User: The target is a DUF503 family protein: MVMQMFVIAVRIELIIDEAFSLKDKRSIVKSMLVKLQQKFKLSGAEVDRLDQVNAATIGLAIVANDLRYAQSVLQKAVNFIDISYPIEIISIEWLDGVGEYD

The starting antibody Fv, numbered sequentially along each chain, is: VH: EVQLVESGGGVVQPGGSLRLSCAASGFTFDDHAMHWVRQAPGKGLEWVSVITAELDYTYYADSVKGRFSISRDDSKNSLYLQMNSLRTEDTALYYCAKYGFLISFDNNSYTEILDVWGQGTTVTVSS VL: QSVLTQPPSASGTPGQRVTISCSGSSSNIGRYGVNWYQQLPGTAPKLLIYSNNNRPSGVPDRFSGSKSGTSASLAISGLQSEDEADYYCAAKGSIKSWVFGGGTKLTVL

Backbone model:
């Protein structure tokens, strides 16, 4: 049996409804990233649109030895921000470099 | 089995109030946004309101804004709709519905749906 | 009036193919796609098609959907008497909201 290592990442484009300043937007994004890291033990950052008030691009990543488990965690993480925050997800994209290792 | 059961409907006069309830089972209620959708007799579906999980953001259709208040009690797996200042045009069958969100990892897509609906509770507003 | 536009009625005979149109805008169907619901008499709406053309488990493959720009279509091939129902298109509207078509009553002659 070959042990597998997966690095899985997703890039998410967001609209943020309840932000009226860059300070408001950054507070919402920071809250999302902190809660995602605390609840799901994944790496996360805002990776584009840093200076836009009503938009953000965030990246999430996880390392796992089971692809379906990693996908489940990312599914739950994206569901969590979608259902908890005043945001609209407009696109979700897998990043290049996700793979398996012997 | 996922189930949603509405209750609290009835007959009231214009200007009256009612509180609808929706009891949920078969899924982790805390992890889902919940919606109310209504259907006037012989008419189509109309979205009424949503409440998000965790932070309890609420949104309302313009037709009910300021008169209706959506809430949830996660300890009771229950969703509520407080309806005040009722009008005859609020006469409808009121459904609660569960929001569903899924990522398709195969093609970089995602799905948003109202995947489970209750059978509804009838509200009649008449003189 | 409903935000999405559907014909109020459609009809066909058993075995026939029937289509139901749904017209929206760039802010709903154009951006988010379309879902379809079937409502049998006296029952709650049931998800029939999601993300334009996908069928949930248990929905026969004679139901199919398509989207072109801001418009969508539901097709029912091999029409059966139990397909007699109301059909609604639905899409995301503004943030966290939904919009529906006015519904199409399908009669099986």
């Amino acid at each position: 049996m070959v042990m597998q290592m997966f690095v899985i990442a997703v890039r998410i484009e967001l609209i943020i409804d309840e932000a009226f300043s860059l300070k408001d937007k950054r507070s919402i994004v920071k809250s999302m990233l902190v809660k995602l890291q605390q609840k799901f033990k994944l790496s996360g950052a805002e990776v584009d649109r840093l200076d836009q008030v009503n938009a953000a691009t965030i990246g999430l990543a996880i390392v796992a030895n089971d692809l379906r488990y990693a996908q489940s965690v990312l599914q739950k993480a994206v569901n969590f921000i979608d259902i908890s925050y005043p945001i609209e997800i407009i696109s979700i994209e897998w990043l290049d470099g996700v793979g398996e290792y012997d | 089995e996922v189930q949603l059961v509405e209750s609290g409907g009835g007959v009231v006069q214009p200007g009256g109030s009612l509180r609808l309830s929706c009891a949920a089972s078969g899924f982790t209620f805390d992890d889902h946004a919940m919606h109310w959708v209504r259907q006037a007799p012989g008419k189509g579906l109309e979205w009424v309101s949503v409440i998000t999980a965790e932070l309890d953001y609420t949104y309302y259709a313009d037709s009910v804004k300021g008169r209706f208040s959506i809430s949830r009690d996660d300890s009771k797996n229950s969703l509520y709709l407080q309806m005040n200042s009722l009008r005859t045009e609020d006469t409808a069958l009121y459904y609660c519905a569960k929001y569903g969100f899924l990522i398709s990892f195969d093609n970089n897509s995602y799905t948003e749906i109202l995947d489970v609906w209750g059978q509804g509770t009838t509200v009649t507003v008449s003189s | 009036q409903s935000v999405l536009t559907q014909p109020p009625s459609a009809s066909g005979t058993p075995g026939q193919r029937v289509t139901i149109s749904c017209s929206g805008s760039s802010s709903n169907i154009g951006r988010y796609g379309v879902n379809w619901y079937q409502q049998l008499p006296g029952t709650a709406p049931k998800l029939l098609i999601y993300s334009n053309n996908n069928r949930p488990s248990g929905v026969p493959d004679r139901f199919s959907g398509s989207k072109s720009g801001t418009s969508a279509s539901l097709a029912i091939s091999g029409l059966q008497s139990e397909d007699e129902a109301d059909y609604y298109c639905a899409a995301k509207g503004s943030i966290k909201s939904w919009v529906f078509g006015g519904g199409t009553k399908l009669t099986v002659l």

Model: All structures and binding effects here are predicted, not measured.

User: Heavy-chain Leu55 rests against target Tyr85. Does L55Y make the antibody bind better?

Model: Yes, predicted binding goes up, and this variant becomes the incumbent, the design that further swaps build on. Tyr55 contacts target Ser84 and Tyr85 and hydrogen-bonds to the latter. The ring and added bond probably outweigh the loss of the salt bridge between heavy-chain Glu54 and target Lys35.

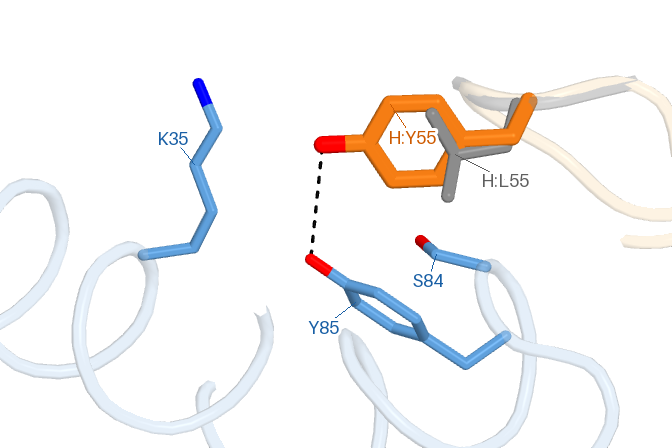
Heavy-chain L55Y, old side chain gray and new orange, with target Lys35, Ser84 and Tyr85 in blue. Only one of the repeated predictions is pictured each time, with dashes for its possible hydrogen bonds; a bond that most other predictions lack is treated as absent in the text.

User: Heavy-chain Glu54 still lies against target Phe80 and Ser84. Should I prioritize E54D?

Model: No, deprioritize it; predicted binding falls. Aspartate keeps the charge but only grazes those two residues, so the extra reach of glutamate seems to matter.

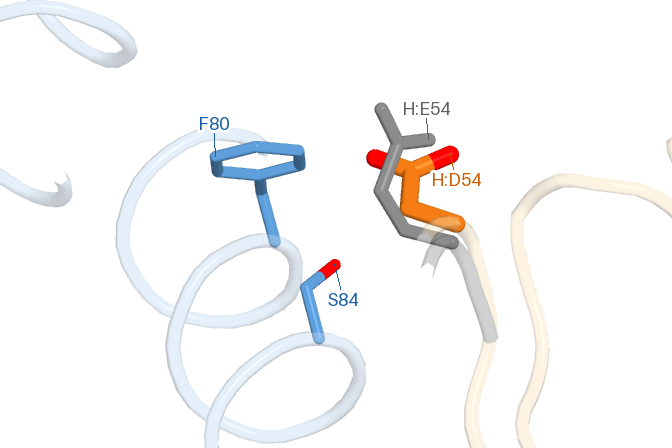
Heavy-chain E54D with target Phe80 and Ser84.

User: Heavy-chain Tyr99 contacts target Ile83 and hydrogen-bonds to Asp82, while heavy-chain Glu112 sits near the target's similarly charged Asp82 and Glu88. Is Y99F+E112T a downgrade?

Model: No, it is modelled as a lateral move, and the incumbent stays. Phe99 keeps the packing without the hydrogen bond, and Thr112 removes the like-charge pairing. A loss and a gain may be cancelling.

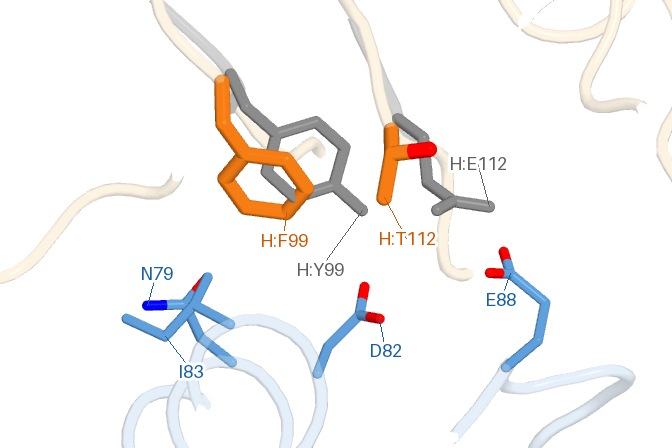
Heavy-chain Y99F+E112T with target Asp82, Ile83 and Glu88.

User: Heavy-chain Ala53 shares a backbone hydrogen bond with target Ile83, and heavy-chain Phe101 covers target Val78, Asn79, Asp82 and Ile89. Does A53W+F101I improve binding?

Model: No, it is predicted to bind far worse. Trp53 keeps the bond and reaches target Phe80, but Ile101 loses target Val78, Ile89 and a backbone hydrogen bond to Gln75. Uncovering that hydrophobic patch is a plausible cause, though the bulky tryptophan may contribute.

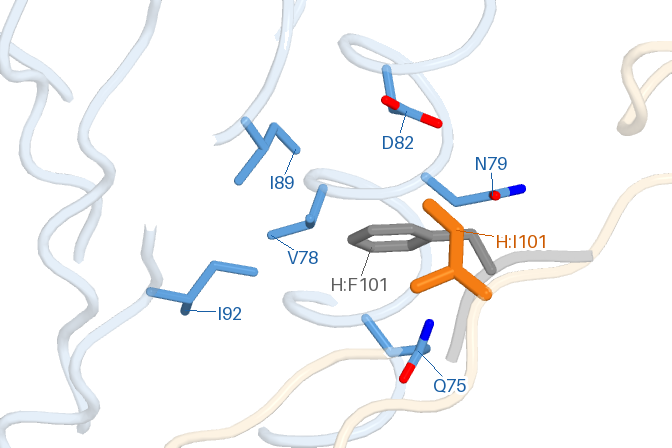
Heavy-chain F101I with target Gln75, Val78, Asn79, Asp82 and Ile89.

User: Heavy-chain Tyr59 only brushes target Asp17 and Pro86. Is Y59N worth prioritizing?

Model: No, computed binding falls. Asn59 makes no lasting contact, and nearby heavy-chain Tyr57 comes off target Tyr85. The ring at 59 may help hold its neighbor in place.

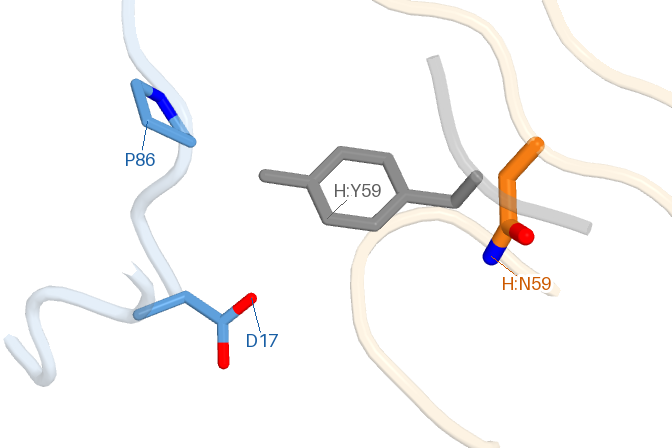
Heavy-chain Y59N with target Asp17 and Pro86.

User: Heavy-chain Phe105 sits against target Gln71 and Trp94, and light-chain Ile95 against target Asp17 and Glu88. Should F105Y+I95L count as a downgrade?

Model: Yes, a large predicted downgrade. Tyr105 leaves both partners for target Gln75, while Leu95 keeps the same contacts. Heavy-chain Phe101 also loses its backbone bond to that glutamine. The CDR-H3 loop may be sitting less well, but either swap could be responsible.

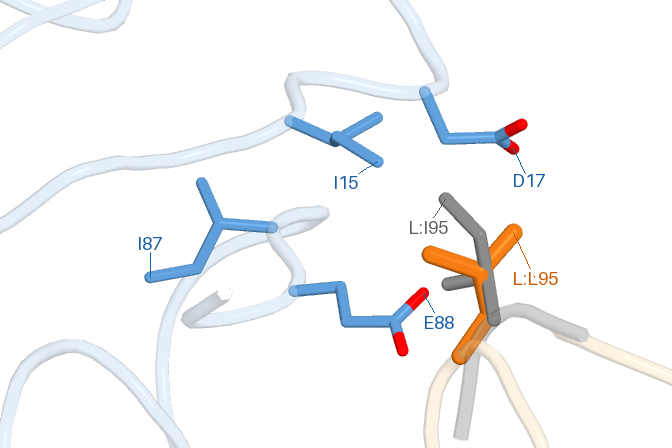
Light-chain I95L with target Ile15, Asp17, Ile87 and Glu88.

User: Heavy-chain Asp31 skims target Asn79 and Ile83, and heavy-chain Tyr57 lies on target Glu18, Tyr85 and Pro86. Does D31E+Y57E bind better?

Model: No, modelled binding is far worse. Glu31 stays peripheral, and Glu57 only grazes target Ser84 and Pro86. Trading aromatic packing for an acid near target Glu18 is a likely cost, although the two swaps are not separated.

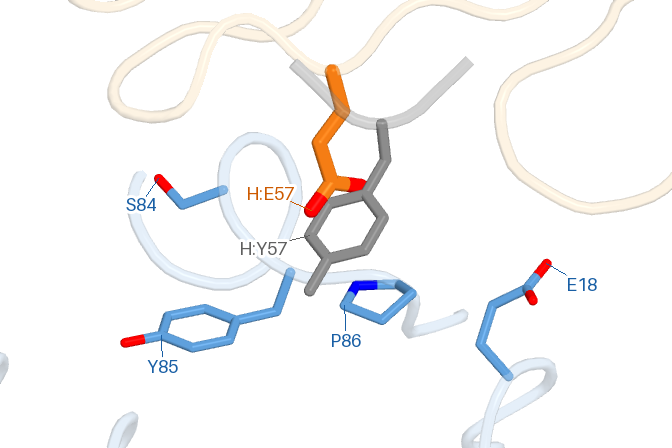
Heavy-chain Y57E with target Glu18, Ser84, Tyr85 and Pro86.

User: Given heavy-chain Tyr59's faint contact with target Asp17 and Pro86, should I prioritize Y59T?

Model: No, predicted binding falls sharply. Thr59 has no stable contact, and heavy-chain Tyr55 and Tyr57 lose their packing on target Ser84 and Tyr85, respectively. New salt bridges to target Lys35 and Lys39 do not compensate. This again suggests that Tyr59 supports the CDR-H2 loop.

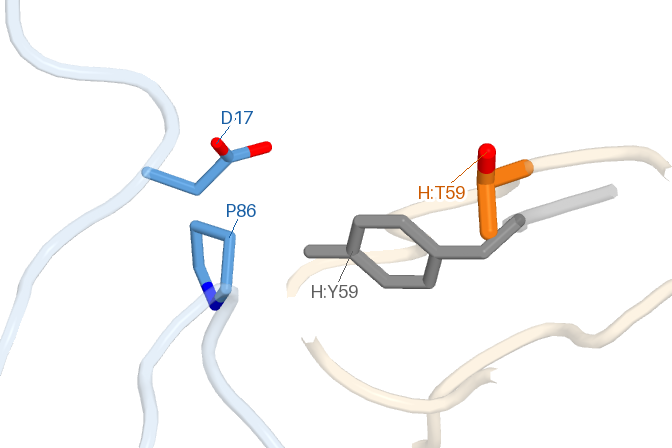
Heavy-chain Y59T with target Asp17 and Pro86.

User: Heavy-chain Tyr55 and Tyr57 together cover target Glu18, Ser84, Tyr85 and Pro86. Is Y55V+Y57R a step down from the incumbent?

Model: Yes, a large one in the predictions. Arg57 forms a salt bridge with target Glu18 and keeps Pro86, but Val55 hardly reaches target Ser84. Neither holds target Tyr85, so one charge pair apparently cannot replace two rings.

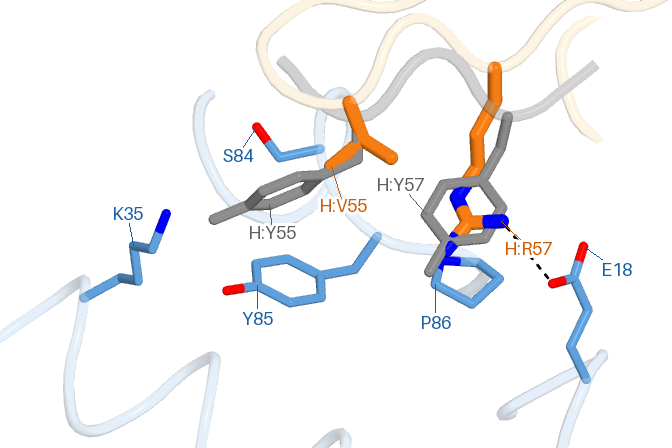
Heavy-chain Y55V+Y57R with target Glu18, Ser84, Tyr85 and Pro86.

User: Heavy-chain Tyr55 contacts target Ser84 and hydrogen-bonds to Tyr85. Does Y55S help binding?

Model: No, it is expected to bind worse. Ser55 has no persistent contact with the target. Serine retains a hydroxyl but is probably too short to deliver it.

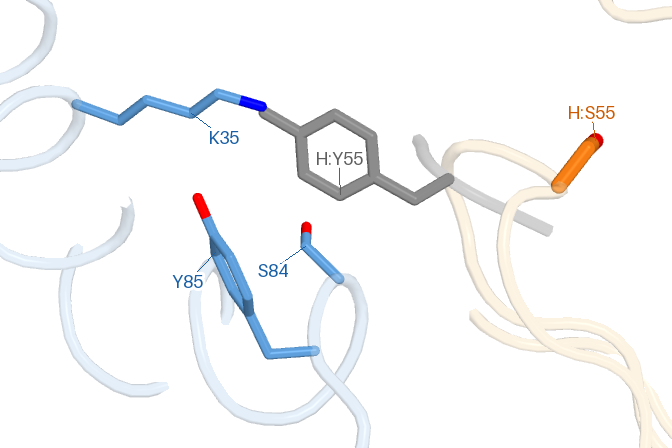
Heavy-chain Y55S with target Lys35, Ser84 and Tyr85.

User: Heavy-chain Phe105 touches target Gln71 and Trp94, and heavy-chain Glu112 remains near target Asp82 and Glu88. Should I prioritize F105Y+E112F?

Model: Yes, prioritize it; predicted binding rises, making this the incumbent. Tyr105 keeps both partners and gains a backbone hydrogen bond to target Gln75, as heavy-chain Phe101 and Ile103 lose theirs. Phe112 lightly touches target Asp82 and Ile89, and the salt bridge to target Lys35 returns. Relief of charge repulsion may help, but neither swap is isolated, and removing that charge in Y99F+E112T brings no net gain.

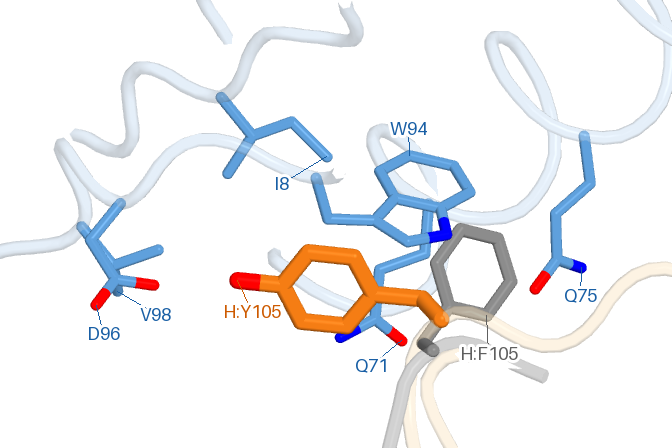
Heavy-chain F105Y with target Gln71, Gln75 and Trp94.

User: Heavy-chain Asp106 grazes target Gln71, while heavy-chain Ser109 has no regular partner. Is D106G+S109G a downgrade?

Model: No, the prediction is essentially a lateral move, so the incumbent holds. Gly106 brushes target Trp94, and Gly109 stays unengaged. Neighboring contacts reshuffle, but these two side chains seem to contribute little.

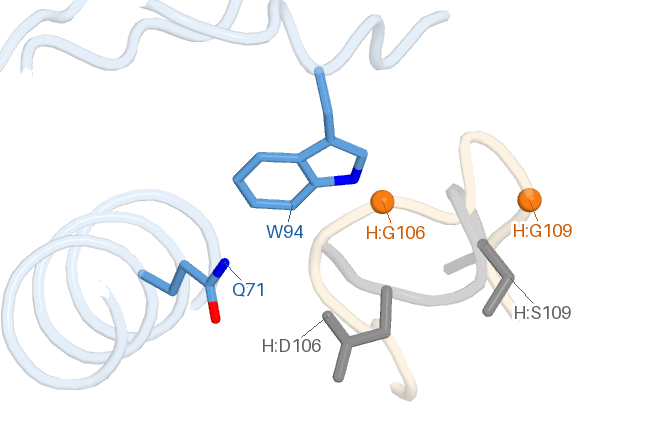
Heavy-chain D106G+S109G with target Gln71 and Trp94.

User: Heavy-chain Glu54 now pairs with target Lys35 as well as touching Phe80 and Ser84. Does E54D improve binding in this setting?

Model: No, computed binding is far worse. Asp54 keeps only target Ser84, and heavy-chain Tyr55 loses its hydrogen bond to target Tyr85. Shortening the side chain may cost more this time because there is a salt bridge to lose.

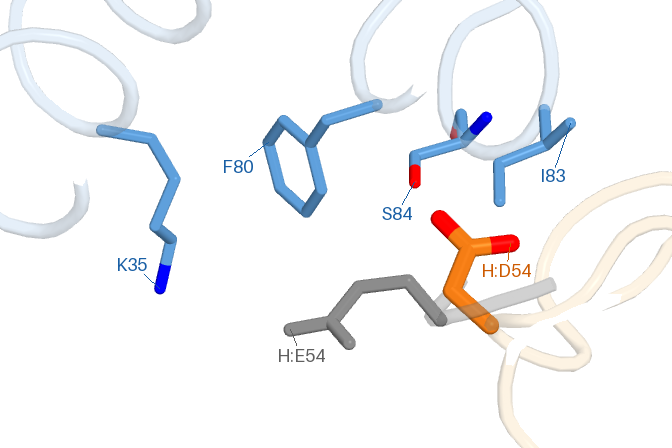
Heavy-chain E54D with target Lys35, Phe80 and Ser84.

User: Heavy-chain Tyr105 engages target Gln71, Gln75 and Trp94. Does Y105R deserve priority?

Model: No, predicted binding drops steeply. Arg105 finds no stable partner, and heavy-chain Tyr110 loses its hydrogen bond to the backbone of target Ile90. A flexible, charged chain seems a poor substitute for a ring beside target Trp94.

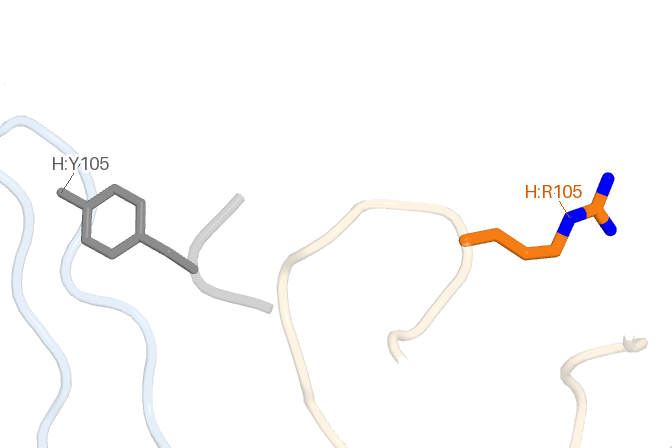
Heavy-chain Y105R, with the old binder laid onto the new pose and no target residue near enough to draw.

User: Heavy-chain Asp106 makes only glancing contact with target Gln71. Is D106G alone a downgrade?

Model: No, modelled binding is about the same, and the swap is not kept. Gly106 skims target Trp94, and heavy-chain Ser104 gains a backbone hydrogen bond to that tryptophan, while the salt bridge to target Lys35 disappears. These changes may offset one another.

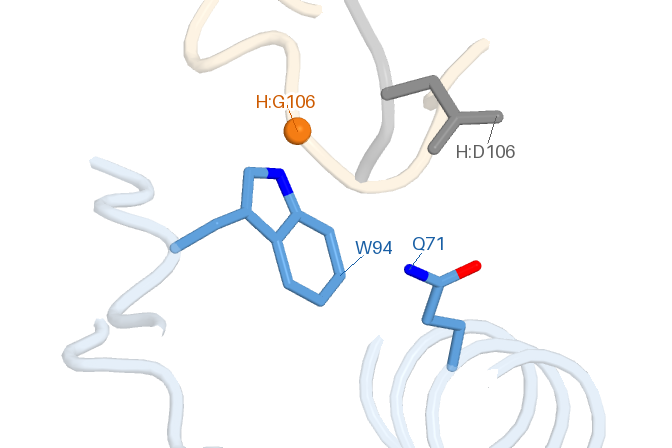
Heavy-chain D106G with target Gln71 and Trp94.

User: Heavy-chain Tyr105 rests on target Gln71 and Trp94, and light-chain Tyr32 just reaches target Glu88, Ile89 and Ile90. Does Y105N+Y32K bind better?

Model: No, it is predicted to bind far worse. Lys32 settles against target Ile90, but Asn105 disengages. The antibody shifts, losing its backbone bond to target Ile83 and its salt bridge to Lys35. Removing the ring at 105 is a plausible cause, as with Y105R, though the light-chain swap may share the blame.

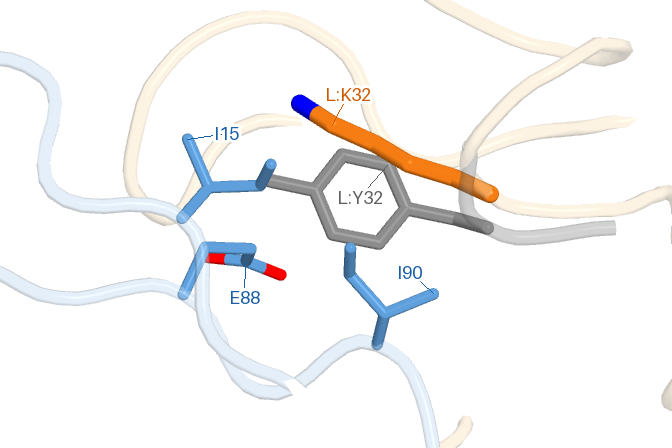
Light-chain Y32K with target Ile15, Glu88 and Ile90, the old binder laid onto the new pose.

User: Heavy-chain Ala33 lightly touches target Ile83. Should I prioritize A33F?

Model: No, predicted binding falls sharply. The variant has no reliably modelled placement on the target, so contacts cannot explain the result. There may simply be no room for a ring here.

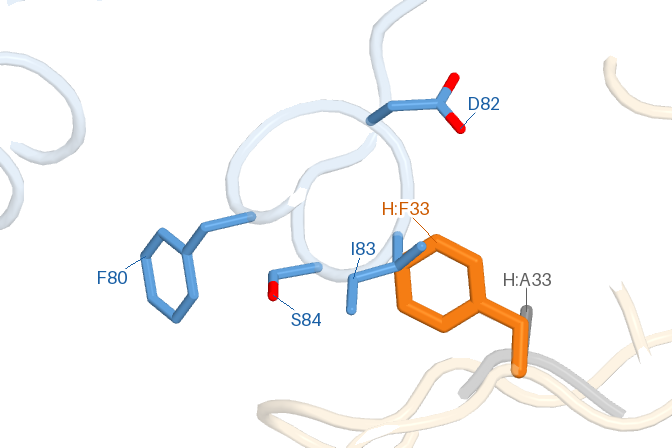
Heavy-chain A33F laid onto the earlier design's pose, with target Phe80, Asp82, Ile83 and Ser84.

User: Heavy-chain Thr52 sits against target Ser84. Should T52L be considered a downgrade?

Model: No, it is a predicted upgrade and becomes the incumbent. Leu52 keeps target Ser84 and adds Tyr85, probably because a longer nonpolar side chain can reach that ring. Light-chain Lys96 meanwhile trades a hydrogen bond to the backbone of target Tyr85 for packing against Glu88.

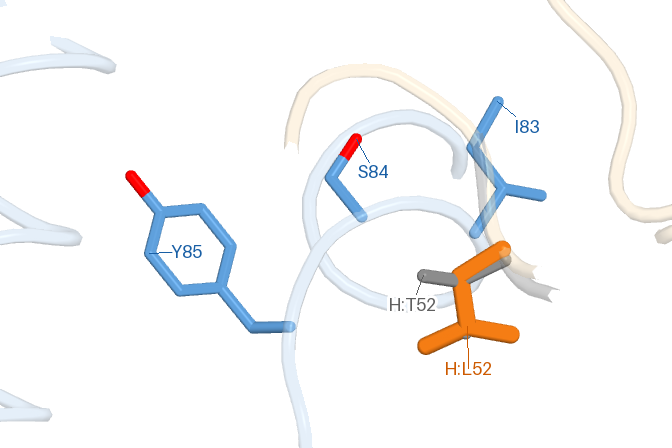
Heavy-chain T52L with target Ile83, Ser84 and Tyr85.

User: Which design comes out best overall?

Model: The one carrying heavy-chain T52L+L55Y+F105Y+E112F. It is predicted to bind far better than the start, with a confidently modelled interface. Its sequence is: VH: EVQLVESGGGVVQPGGSLRLSCAASGFTFDDHAMHWVRQAPGKGLEWVSVILAEYDYTYYADSVKGRFSISRDDSKNSLYLQMNSLRTEDTALYYCAKYGFLISYDNNSYTFILDVWGQGTTVTVSS VL: QSVLTQPPSASGTPGQRVTISCSGSSSNIGRYGVNWYQQLPGTAPKLLIYSNNNRPSGVPDRFSGSKSGTSASLAISGLQSEDEADYYCAAKGSIKSWVFGGGTKLTVL

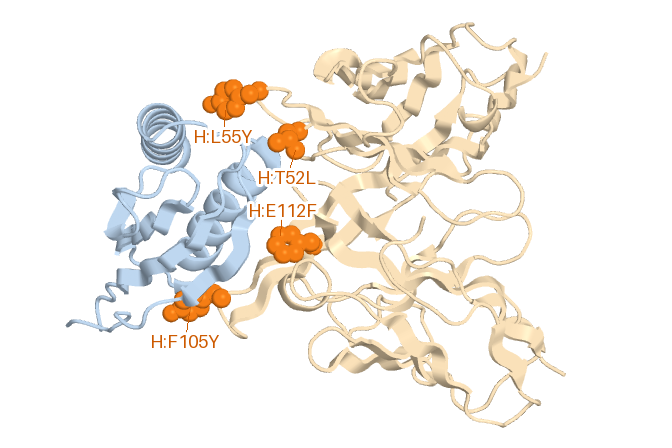
The final complex, target pale blue and binder pale orange, with side chains that differ from the start as orange spheres.

User: What does this target want from a binder?

Model: The predictions favor nonpolar and aromatic cover around target Ser84, Tyr85 and Pro86, supplied by heavy-chain Leu52, Tyr55 and Tyr57, with Tyr59 as likely support. Beside them, heavy-chain Ala53 makes a backbone bond with target Ile83, and heavy-chain Glu54 has the length to reach target Lys35 and Phe80.

In CDR-H3, they favor heavy-chain Phe101, Ile103 and Tyr110 across the target's hydrophobic Val78, Ile89 and Ile92, and a ring at heavy-chain 105 against target Trp94. The target's acidic Asp82 and Glu88 pair with light-chain Lys96 and Lys92, and heavy-chain Tyr99 hydrogen-bonds to that aspartate. An uncharged residue at heavy-chain 112 may suit this acidic patch.

On the heavy chain, the predictions argue against shortening Glu54, putting a bulky ring at 33, or replacing the rings at 55, 59 and 105 with small or charged side chains. Losing the rings at 57 and 101 also looks costly, though that evidence comes only from paired swaps.